# Nanobody variants against a Ligilactobacillus ruminis ABC transporter ATP-binding protein

Target sequence: MANISLNVPQNGFITLSGPSGSGKSTILKICARMLTQSTGELIFEGEDAAKIPVDKYRMKVSYCFQQPVLFGDTVADKLDFPFEIRKEPVKRQHEIELLERVNLSSSYLEKPIADLSGGEKQRVALIRNLLFKPKVLLLDEVTAGLDADNKKIVHMLISSYRKSGGTVIAVTHDTDELRQAEQTISSYLHHGSRLSRIRKKTDDSQLIANHPFLYLRQSFFSLSSFIFVRT

Starting nanobody: QVQLVESGGALVQPGGSLRLSCAASGFTFDNYLMRWYRQAPGKEREWVAGINLNFGTPKYEDSVKGRFTISRDDARNTVYLQMNSLKPEDTAVYYCAKPDPNIYDYDKLYWGQGTQVTVSS

Backbone model:
Amino acid sequence: MANISLNVPQNGFITLSGPSGSGKSTILKICARMLTQSTGELIFEGEDAAKIPVDKYRMKVSYCFQQPVLFGDTVADKLDFPFEIRKEPVKRQHEIELLERVNLSSSYLEKPIADLSGGEKQRVALIRNLLFKPKVLLLDEVTAGLDADNKKIVHMLISSYRKSGGTVIAVTHDTDELRQAEQTISSYLHHGSRLSRIRKKTDDSQLIANHPFLYLRQSFFSLSSFIFVRT
Amino acid sequence: QVQLVESGGALVQPGGSLRLSCAASGFTFDNYLMRWYRQAPGKEREWVAGINLNFGTPKYEDSVKGRFTISRDDARNTVYLQMNSLKPEDTAVYYCAKPDPNIYDYDKLYWGQGTQVTVSS
């Protein structure tokens, strides 16, 4: 049995690492409430996340897929959607500003989704998730398969989100991203059990408060996939 | 604090050339854009050209494309606007501008004081 405990402070940047099949994406999906917890707890802003309506929770805790699926006719259709579901007027200038920050011109608004490259689709999907500032951004290998220029674009965008007060949990296998990580949590699969090692880039201590920003405790019983995380 | 200082505006004849400079200071490393705007007498300020300082990709308003070239000198923290084949319609005060590094303050621009370009025969 493996128990996972993850305490993510506000404006923190936590990076999960480990071999494929080590349960890293499962941790992100539990944080996103895309998977139901069988045991343990998920606390968001001092409250049990299960008591928050899931649609409201996901507006504050945004999940970015490794291979985004974009529906609709044009880039504008995809970027307008977050405004539509919130019943708010489209902020075209904000869409244009984010497009320019990821090296896409405003003319991309008219471009069919079918005509986008994989790297362009990833950039459009990321800015879609950032149009309304989420409190937590969950990154599931979002730079996998991108060339160096597109990785730099994505890194700069995430850095700007962080400077605005955002909180990040990322899964990556990219060695440069792991080397530059502020706080890394590693997991290792070991024949029927798991050992987890926390490696911090800076030496600080995390205190579990009565009102944690994002806290996950989860028990796993599967022998084929484990994550054990210490804060 | 962010400071943007334009220079290089002058009186030139139609068909002439002019190089504007925007010296920038007070920036921390951010994903940010540098833009040139212009304001003709009695008209609203309009975007002319821009460059992403992290990736070097220039963009231009259609009426200046092929005539104007934006560039950068990282050592001097300066952005340039090379203006060729100038027309009387290019007469304006030219401003350098930068968006706020906070990606959620998209309406906030930092402006220079402007430099006058006059194209007349």
């Amino acid at each position: 049995m493996a128990n996972i405990s993850l305490n993510v402070p506000q404006n923190g940047f936590i990076t999960l690492s480990g071999p494929s099949g080590s349960g890293k994406s499962t941790i992100l999906k539990i944080c996103a409430r895309m998977l139901t917890q069988s045991t343990g707890e998920l606390i968001f802003e001092g409250e049990d996340a299960a008591k928050i309506p899931v649609d409201k929770y996901r507006m504050k805790v945004s999940y970015c897929f490794q291979q985004p699926v974009l529906f609709g006719d044009t880039v504008a259709d995809k970027l307008d959607f977050p405004f539509e579901i919130r019943k708010e007027p489209v902020k075209r200038q904000h869409e244009i500003e984010l497009l320019e920050r990821v090296n896409l011109s405003s003319s991309y608004l008219e471009k069919p989704i079918a005509d986008l490259s994989g790297g362009e689709k990833q950039r459009v999907a990321l800015i879609r998730n950032l149009l309304f500032k989420p409190k937590v951004l969950l990154l599931d290998e979002v730079t996998a398969g991108l060339d160096a220029d597109n990785k730099k674009i994505v890194h700069m965008l995430i850095s700007s989100y962080r400077k605005s007060g955002g909180t990040v949990i990322a899964v990556t296998h990219d060695t440069d991203e792991l080397r530059q990580a502020e706080q890394t949590i590693s997991s290792y699969l070991h024949h029927g059990s798991r050992l987890s090692r926390i490696r911090k880039k800076t030496d600080d201590s995390q205190l579990i408060a009565n009102h944690p920003f994002l806290y996950l405790r989860q028990s796993f019983f599967s022998l084929s996939s484990f994550i054990f995380v210490r804060t | 604090q962010v400071q943007l200082v334009e220079s290089g505006g002058a009186l030139v004849q139609p068909g002439g050339s002019l190089r504007l400079s925007c010296a920038a200071s007070g920036f921390t490393f951010d994903n940010y854009l540098m833009r040139w705007y212009r304001q003709a007498p009695g008209k609203e300020r309009e975007w002319v050209a821009g460059i992403n300082l992290n990736f070097g990709t220039p963009k231009y308003e259609d009426s200046v494309k092929g005539r104007f070239t934006i560039s950068r000198d990282d050592a001097r923290n300066t952005v340039y606007l090379q203006m060729n084949s100038l027309k009387p319609e290019d007469t304006a005060v030219y401003y350098c501008a930068k968006p706020d590094p906070n990606i959620y303050d998209y309406d906030k621009l930092y402006w220079g004081q402007g430099t006058q370009v006059t194209v007349s025969s």

The site was mostly helical, spanning target residues Gln93 to Asn103 and Asp149 to Ser164, with a patch around Leu130 and Lys133. Numbering is sequential along each chain and follows no antibody scheme.

All structures and binding effects here were computed, not measured. Each step was made on the baseline, meaning the best design up to that point.

## CDR1 and the CDR3 aromatics

Step 1 made N31T in CDR1, where the binder's Asn31 had rested against target Met156. Applied to the baseline, the edit was predicted to disfavor binding and was dropped. The variant could not be placed reliably on the target, so its contacts offered no explanation.

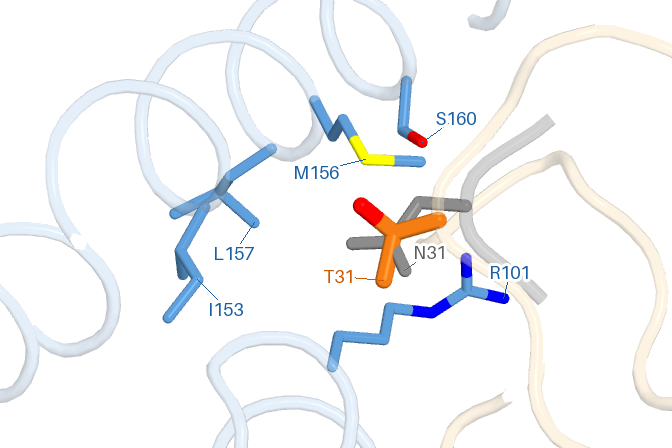
N31T near target Arg101, Ile153 and Met156, with the old side chain gray, the new one orange and target residues blue. In every panel, a dashed line is a polar contact in that particular model; only those that persist from model to model count as bonds in the text.

Step 2 was D30I+Y104F. Binder Asp30 had formed a salt bridge with target Lys163, while Tyr104 lay against target His94, Leu130, Lys133, Tyr161 and Ser164 and hydrogen-bonded to the Leu130 backbone. Predicted affinity stood below that of the baseline, and neither edit was kept. The pose was uncertain, but losing the carboxylate, the hydroxyl or both may have mattered.

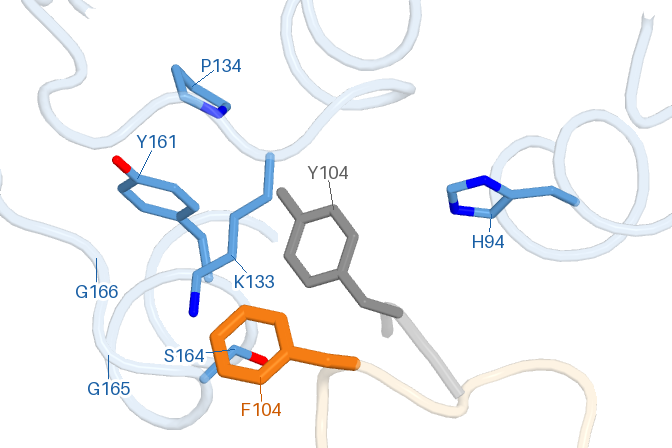
Y104F laid onto the earlier pose, near target His94, Lys133 and Tyr161.

Step 3, Y106W, enlarged a CDR3 ring that sat on target Gln93, His94 and Glu97. The variant showed a computed gain in affinity and became the baseline. Tryptophan kept the same partners, probably covering more of that helix. Binder Pro101 and Ile103 gained backbone hydrogen bonds to target Ser160, and Ile103 reached target Leu157, while binder Asn54 loosened from target Met156.

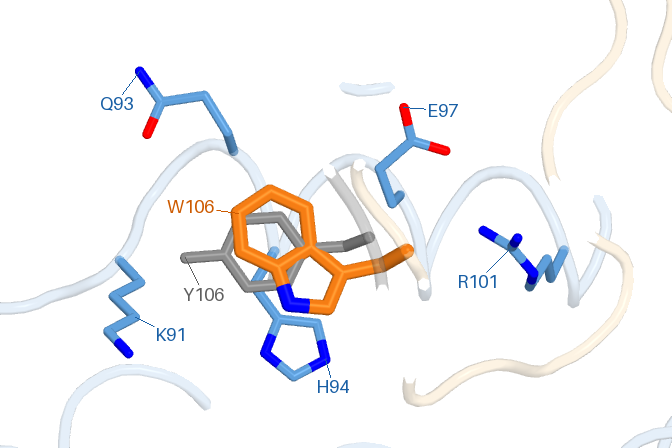
Y106W beside target Gln93, His94 and Glu97.

Step 4 altered the binder by T57I+Y104A. Thr57 had hydrogen-bonded to target Asn103, and Tyr104 to the target's Leu130 backbone. The modelled grip was greatly loosened, and the edits were discarded. No dependable pose emerged. Neither new side chain can hydrogen-bond and alanine cannot fill a ring's space, so either edit could have contributed.

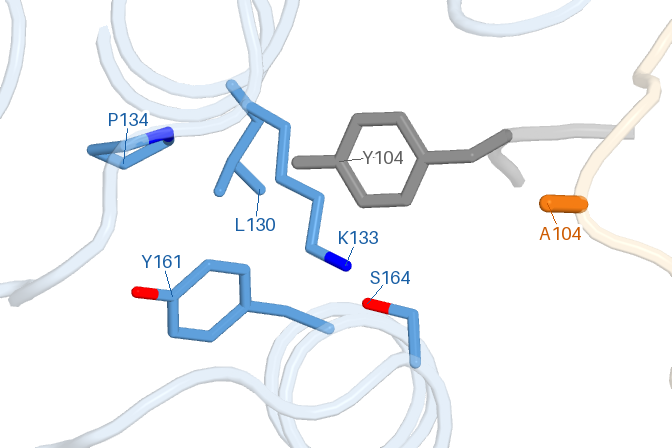
Y104A laid onto the earlier pose, near target Leu130, Lys133 and Tyr161.

Step 5 combined P101V+N102S+Y104V in CDR3. The Pro101 backbone had bonded to target Ser160, Asn102 had only grazed the target, and Tyr104 had occupied the target's Leu130 patch. The combination was predicted to disfavor binding strongly and was dropped. Its placement was unresolved; a less rigid loop and the missing ring were both plausible causes.

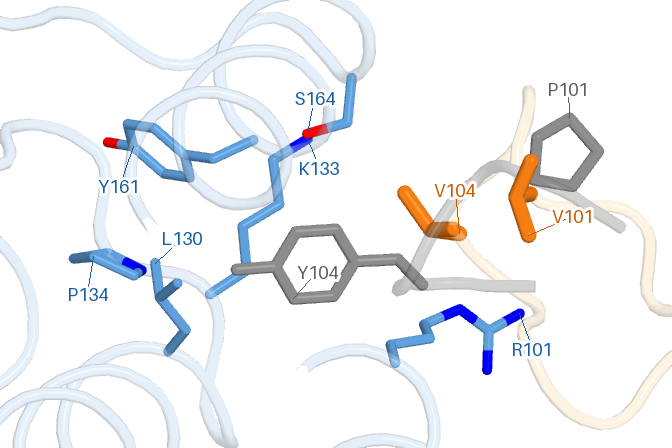
Y104V and P101V laid onto the earlier pose, near target Arg101, Leu130 and Tyr161.

## The Met156 helix and the middle of CDR3

Step 6 was F29S+N54V. Binder Phe29 had no stable target contact, and Asn54 in CDR2 only brushed target Lys152 and Met156. Predicted affinity stood far above that of the baseline, and both edits were carried forward. Val54 settled against target Lys152, Ile153 and Met156, while Ser29 just reached Met156. Binder Tyr32 gained packing with target Ile153, and binder Leu33 with target Arg101. Valine plausibly suited this nonpolar surface better than an amide, although neither edit was tested alone.

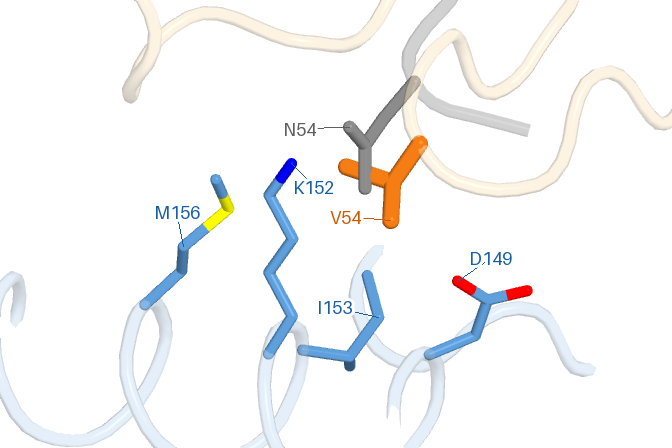
N54V beside target Asp149, Lys152, Ile153 and Met156.

Step 7, D105L, replaced a CDR3 residue with no lasting target contact. The variant showed essentially no change in computed affinity and was not kept. Leucine found no partner either, which probably explained why removing the charge mattered so little.

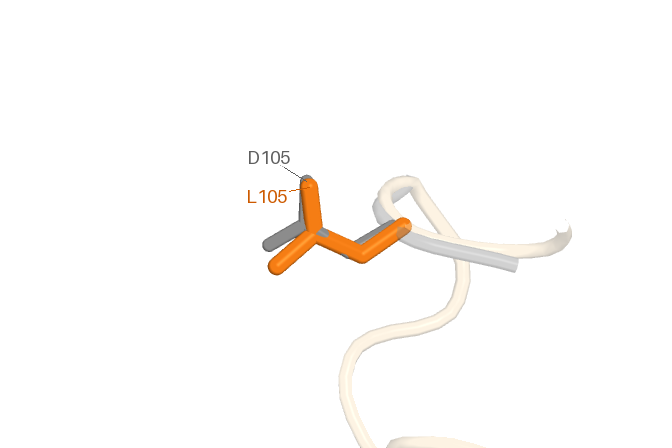
D105L, with no target residue close enough to be drawn.

Step 8 altered the binder by I103P. Ile103 had touched target Leu98, Arg101, Leu130, Leu157, Ser160 and Tyr161, with a backbone hydrogen bond to Ser160. The modelled grip stayed about as it was, and the baseline retained isoleucine. Proline packed only against Ser160 and made a backbone hydrogen bond to target His94. That bond or a stiffer loop may have offset the lost packing.

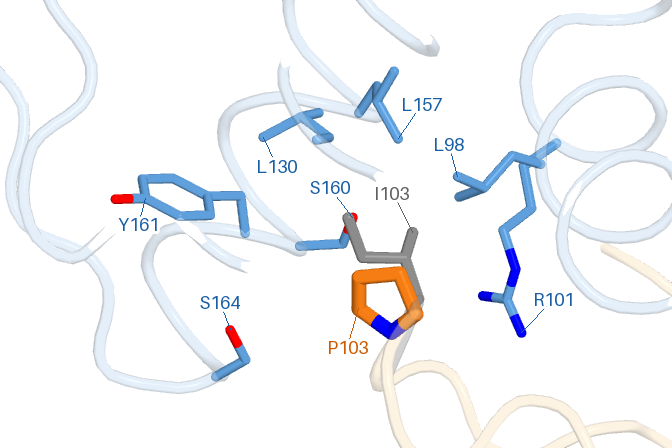
I103P among target Leu98, Leu157, Ser160 and Tyr161.

## Around target Glu100 and Arg101

Step 9 made R35H, at a binder arginine that had formed salt bridges with target Glu97 and Glu100. The edit was predicted to disfavor binding and was dropped. His35 made no stable contact, probably because it is too short and too weakly charged to engage the glutamates.

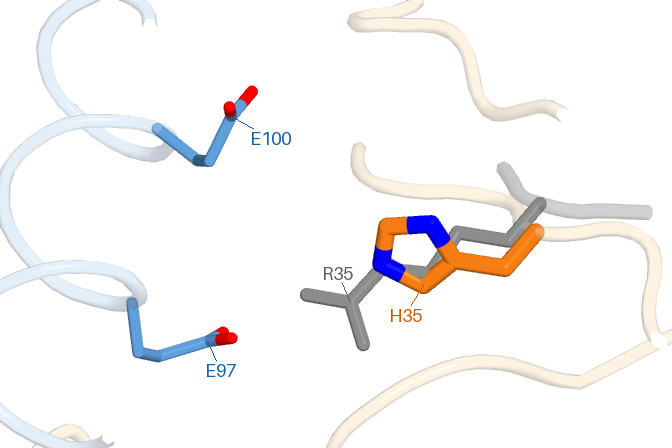
R35H near target Glu97 and Glu100.

Step 10 was N52D in CDR2, where Asn52 had lightly touched target Glu100, Arg101, Asn103 and Ile153. Expected affinity fell far below that of the baseline, so asparagine stayed. Asp52 leaned on target Asn103, and binder Tyr32 lost its packing with target Ile153. The two side chains are similar in shape, which pointed to charge: a carboxylate near Glu100 may be repelled or costly to bury.

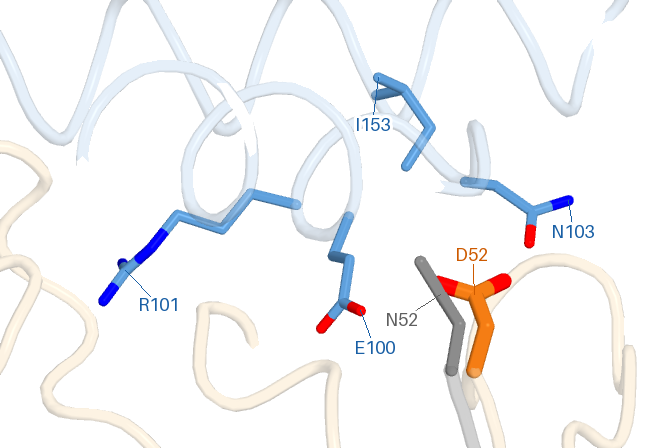
N52D among target Glu100, Arg101, Asn103 and Ile153.

Step 11 combined Y32P+P58T+I103P. Binder Tyr32 had lain against target Arg101, Ile153 and Met156 and bonded to the Arg101 backbone. Pro58 had no regular target partner, and Ile103 still held its broad contacts. The variant showed a predicted gain in affinity and became the baseline.

Pro32 kept the packing without the hydrogen bond, Thr58 stayed off the interface, and Pro103 met target His94, Ser160 and Tyr161. Binder Asp30 gained hydrogen bonds to target Arg101 and Ser159 and packing with Ser160. Binder Asp100 lost its bond to target Arg101, and Tyr104 its packing with target Ser164. Since I103P alone had been neutral, a reshaped CDR1 was a plausible cause, but the edits may have acted together.

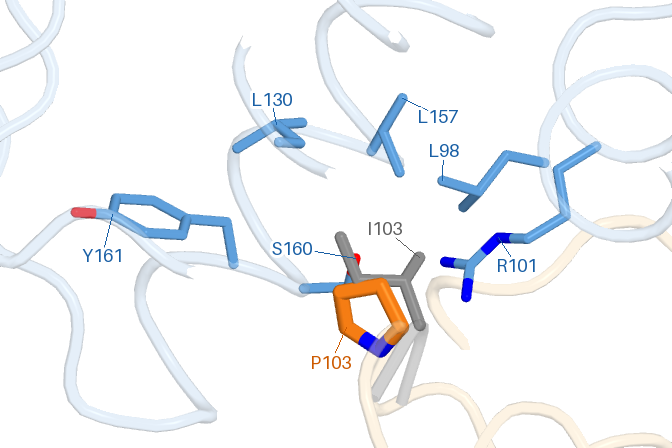
I103P near target Arg101, Leu130, Ser160 and Tyr161.

Step 12 altered the binder by P32L+L33K+P103E. Both prolines held the contacts just described, and Leu33 had rested on target Glu100 and Arg101. The predicted grip was much loosened, and the set was discarded. With no trustworthy pose, the cause remained open: the edits both relaxed backbone constraints and put charges at packing positions.

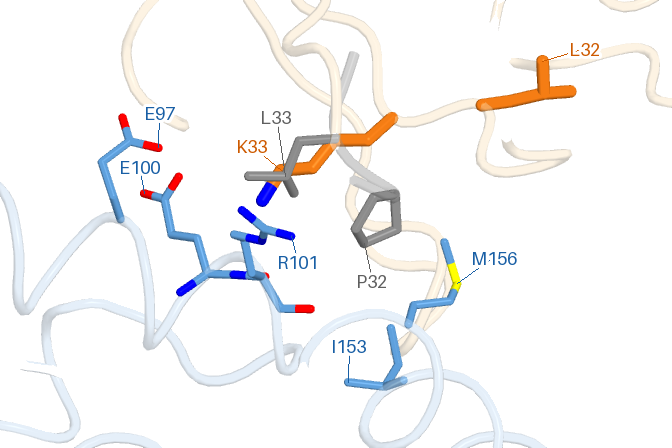
L33K and P32L laid onto the earlier pose, near target Glu100, Arg101 and Met156.

## CDR1 and its neighboring loops

Step 13 was D30I+N31Q. Binder Asp30 had engaged target Arg101, Ser159, Ser160 and Lys163, and Asn31 had leaned on target Arg101. The pair was predicted to disfavor binding and was dropped. Gln31 kept its contact, while Ile30 offered only packing against Ser159, Ser160 and Lys163, and CDR3 gained some contacts and lost others. The missing salt bridge and hydrogen bonds were a likely cost, though D30I was never isolated.

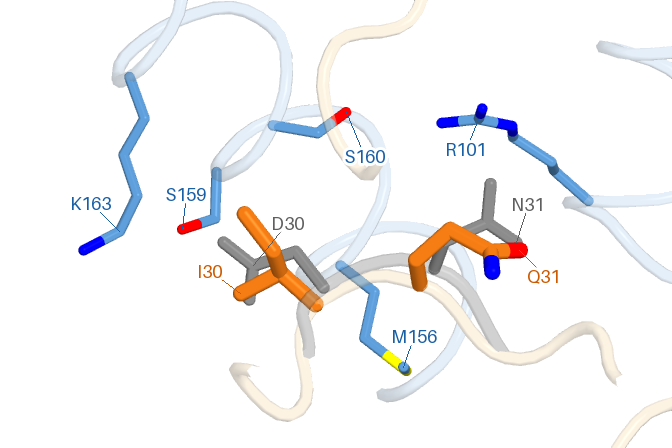
D30I and N31Q near target Arg101, Ser159, Ser160 and Lys163.

Step 14, R35S+Y104R, replaced the binder arginine paired with target Glu97 and Glu100 and the tyrosine seated on target Leu130, Lys133 and Tyr161. Computed affinity stood far below that of the baseline, which was retained. The binder adopted a different pose, with Ser35 hydrogen-bonded to target Glu100 and Arg104 just skimming target Ser164. Losing both anchors probably unsettled the original arrangement.

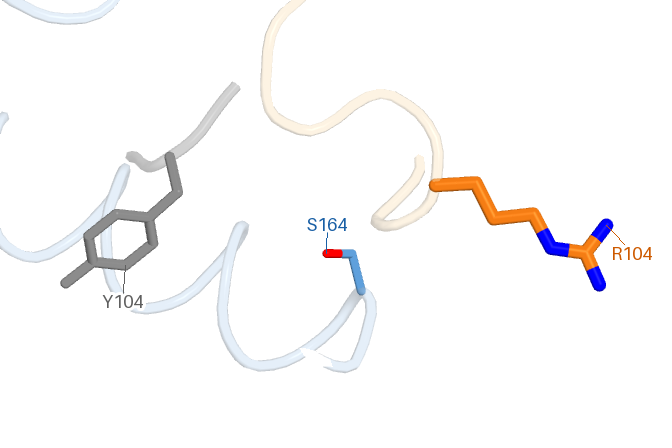
Y104R near target Ser164, with the old binder laid onto the new pose.

Step 15 combined N31W+L33I+F55Y. Binder Asn31 had touched target Arg101, Leu33 had touched target Glu100 and Arg101, and Phe55 had covered target Asn103, Asp149, Asn150 and Ile153. The variant showed a large predicted loss in affinity and was not kept. Tyr55 added hydrogen bonds to target Arg123 and Asn150, and Ile33 kept leucine's partners. Trp31, however, only grazed target Met156, and binder Asp30 and Pro32 lost contacts with target Arg101. Disruption of CDR1 may have outweighed the new bonds.

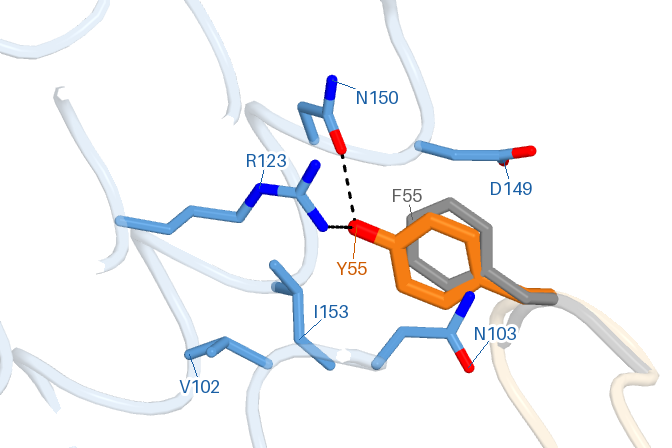
F55Y among target Asn103, Arg123, Asp149, Asn150 and Ile153.

Step 16 altered the binder by S29N+L33F+P101L. Ser29 had brushed target Met156, Leu33 had sat on target Glu100 and Arg101, and the Pro101 backbone had bonded to target Arg101 and Ser160. The modelled grip was sharply loosened, and the baseline stood. No reliable pose was found; crowding at position 33 or a more flexible CDR3 could have contributed.

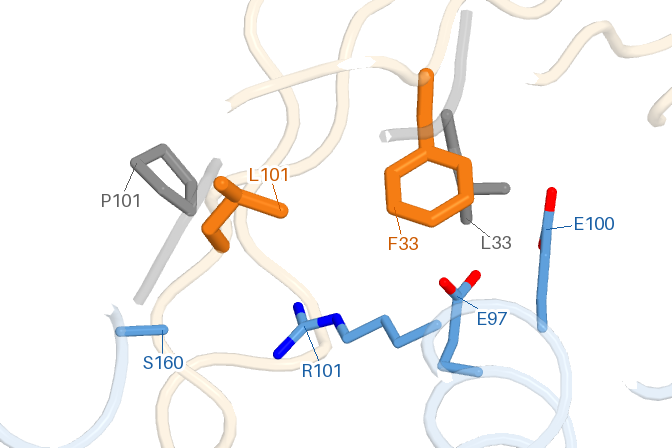
L33F and P101L laid onto the earlier pose, near target Glu100, Arg101 and Ser160.

## The whole interface

The best design came from step 11 and carried F29S+Y32P+N54V+P58T+I103P+Y106W. It was predicted to bind far better than the start, with a confidently modelled interface.

Its sequence: QVQLVESGGALVQPGGSLRLSCAASGFTSDNPLMRWYRQAPGKEREWVAGINLVFGTTKYEDSVKGRFTISRDDARNTVYLQMNSLKPEDTAVYYCAKPDPNPYDWDKLYWGQGTQVTVSS

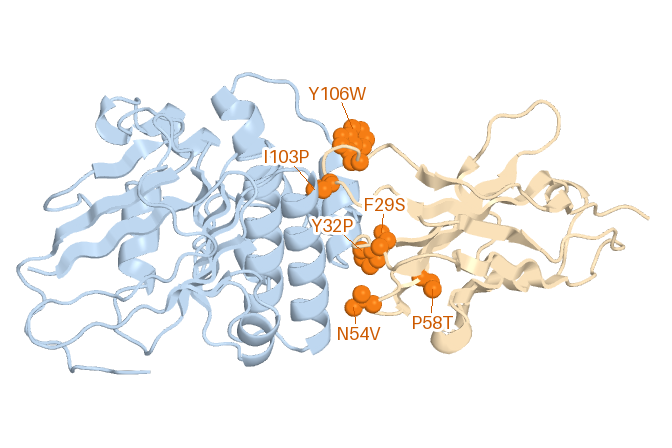
The whole final complex, with the target pale blue, the binder pale orange and side chains that differ from the start as orange spheres.

In the binder's CDR3, the predictions favored tryptophan at 106, against target Gln93, His94 and Glu97. They also favored keeping Tyr104 on the target's Leu130 patch: every variant lacking it fared worse, though each had other edits. Binder position 103 accepted isoleucine or proline, and 105 aspartate or leucine.

In CDR1 and CDR2, they favored complementary charges, with binder Arg35 facing target Glu97 and Glu100 and binder Asp30 facing target Lys163, along with asparagines at binder positions 31 and 52. Nonpolar packing came from binder Pro32, Leu33, Val54 and Phe55. Support for these packing residues, as for Asp30 and Pro101, rested on combined edits. The predictions argued against an acid at 52, histidine at 35, threonine at 31, and combinations that added hydrogen bonds while disturbing the fit of CDR1 around target Arg101.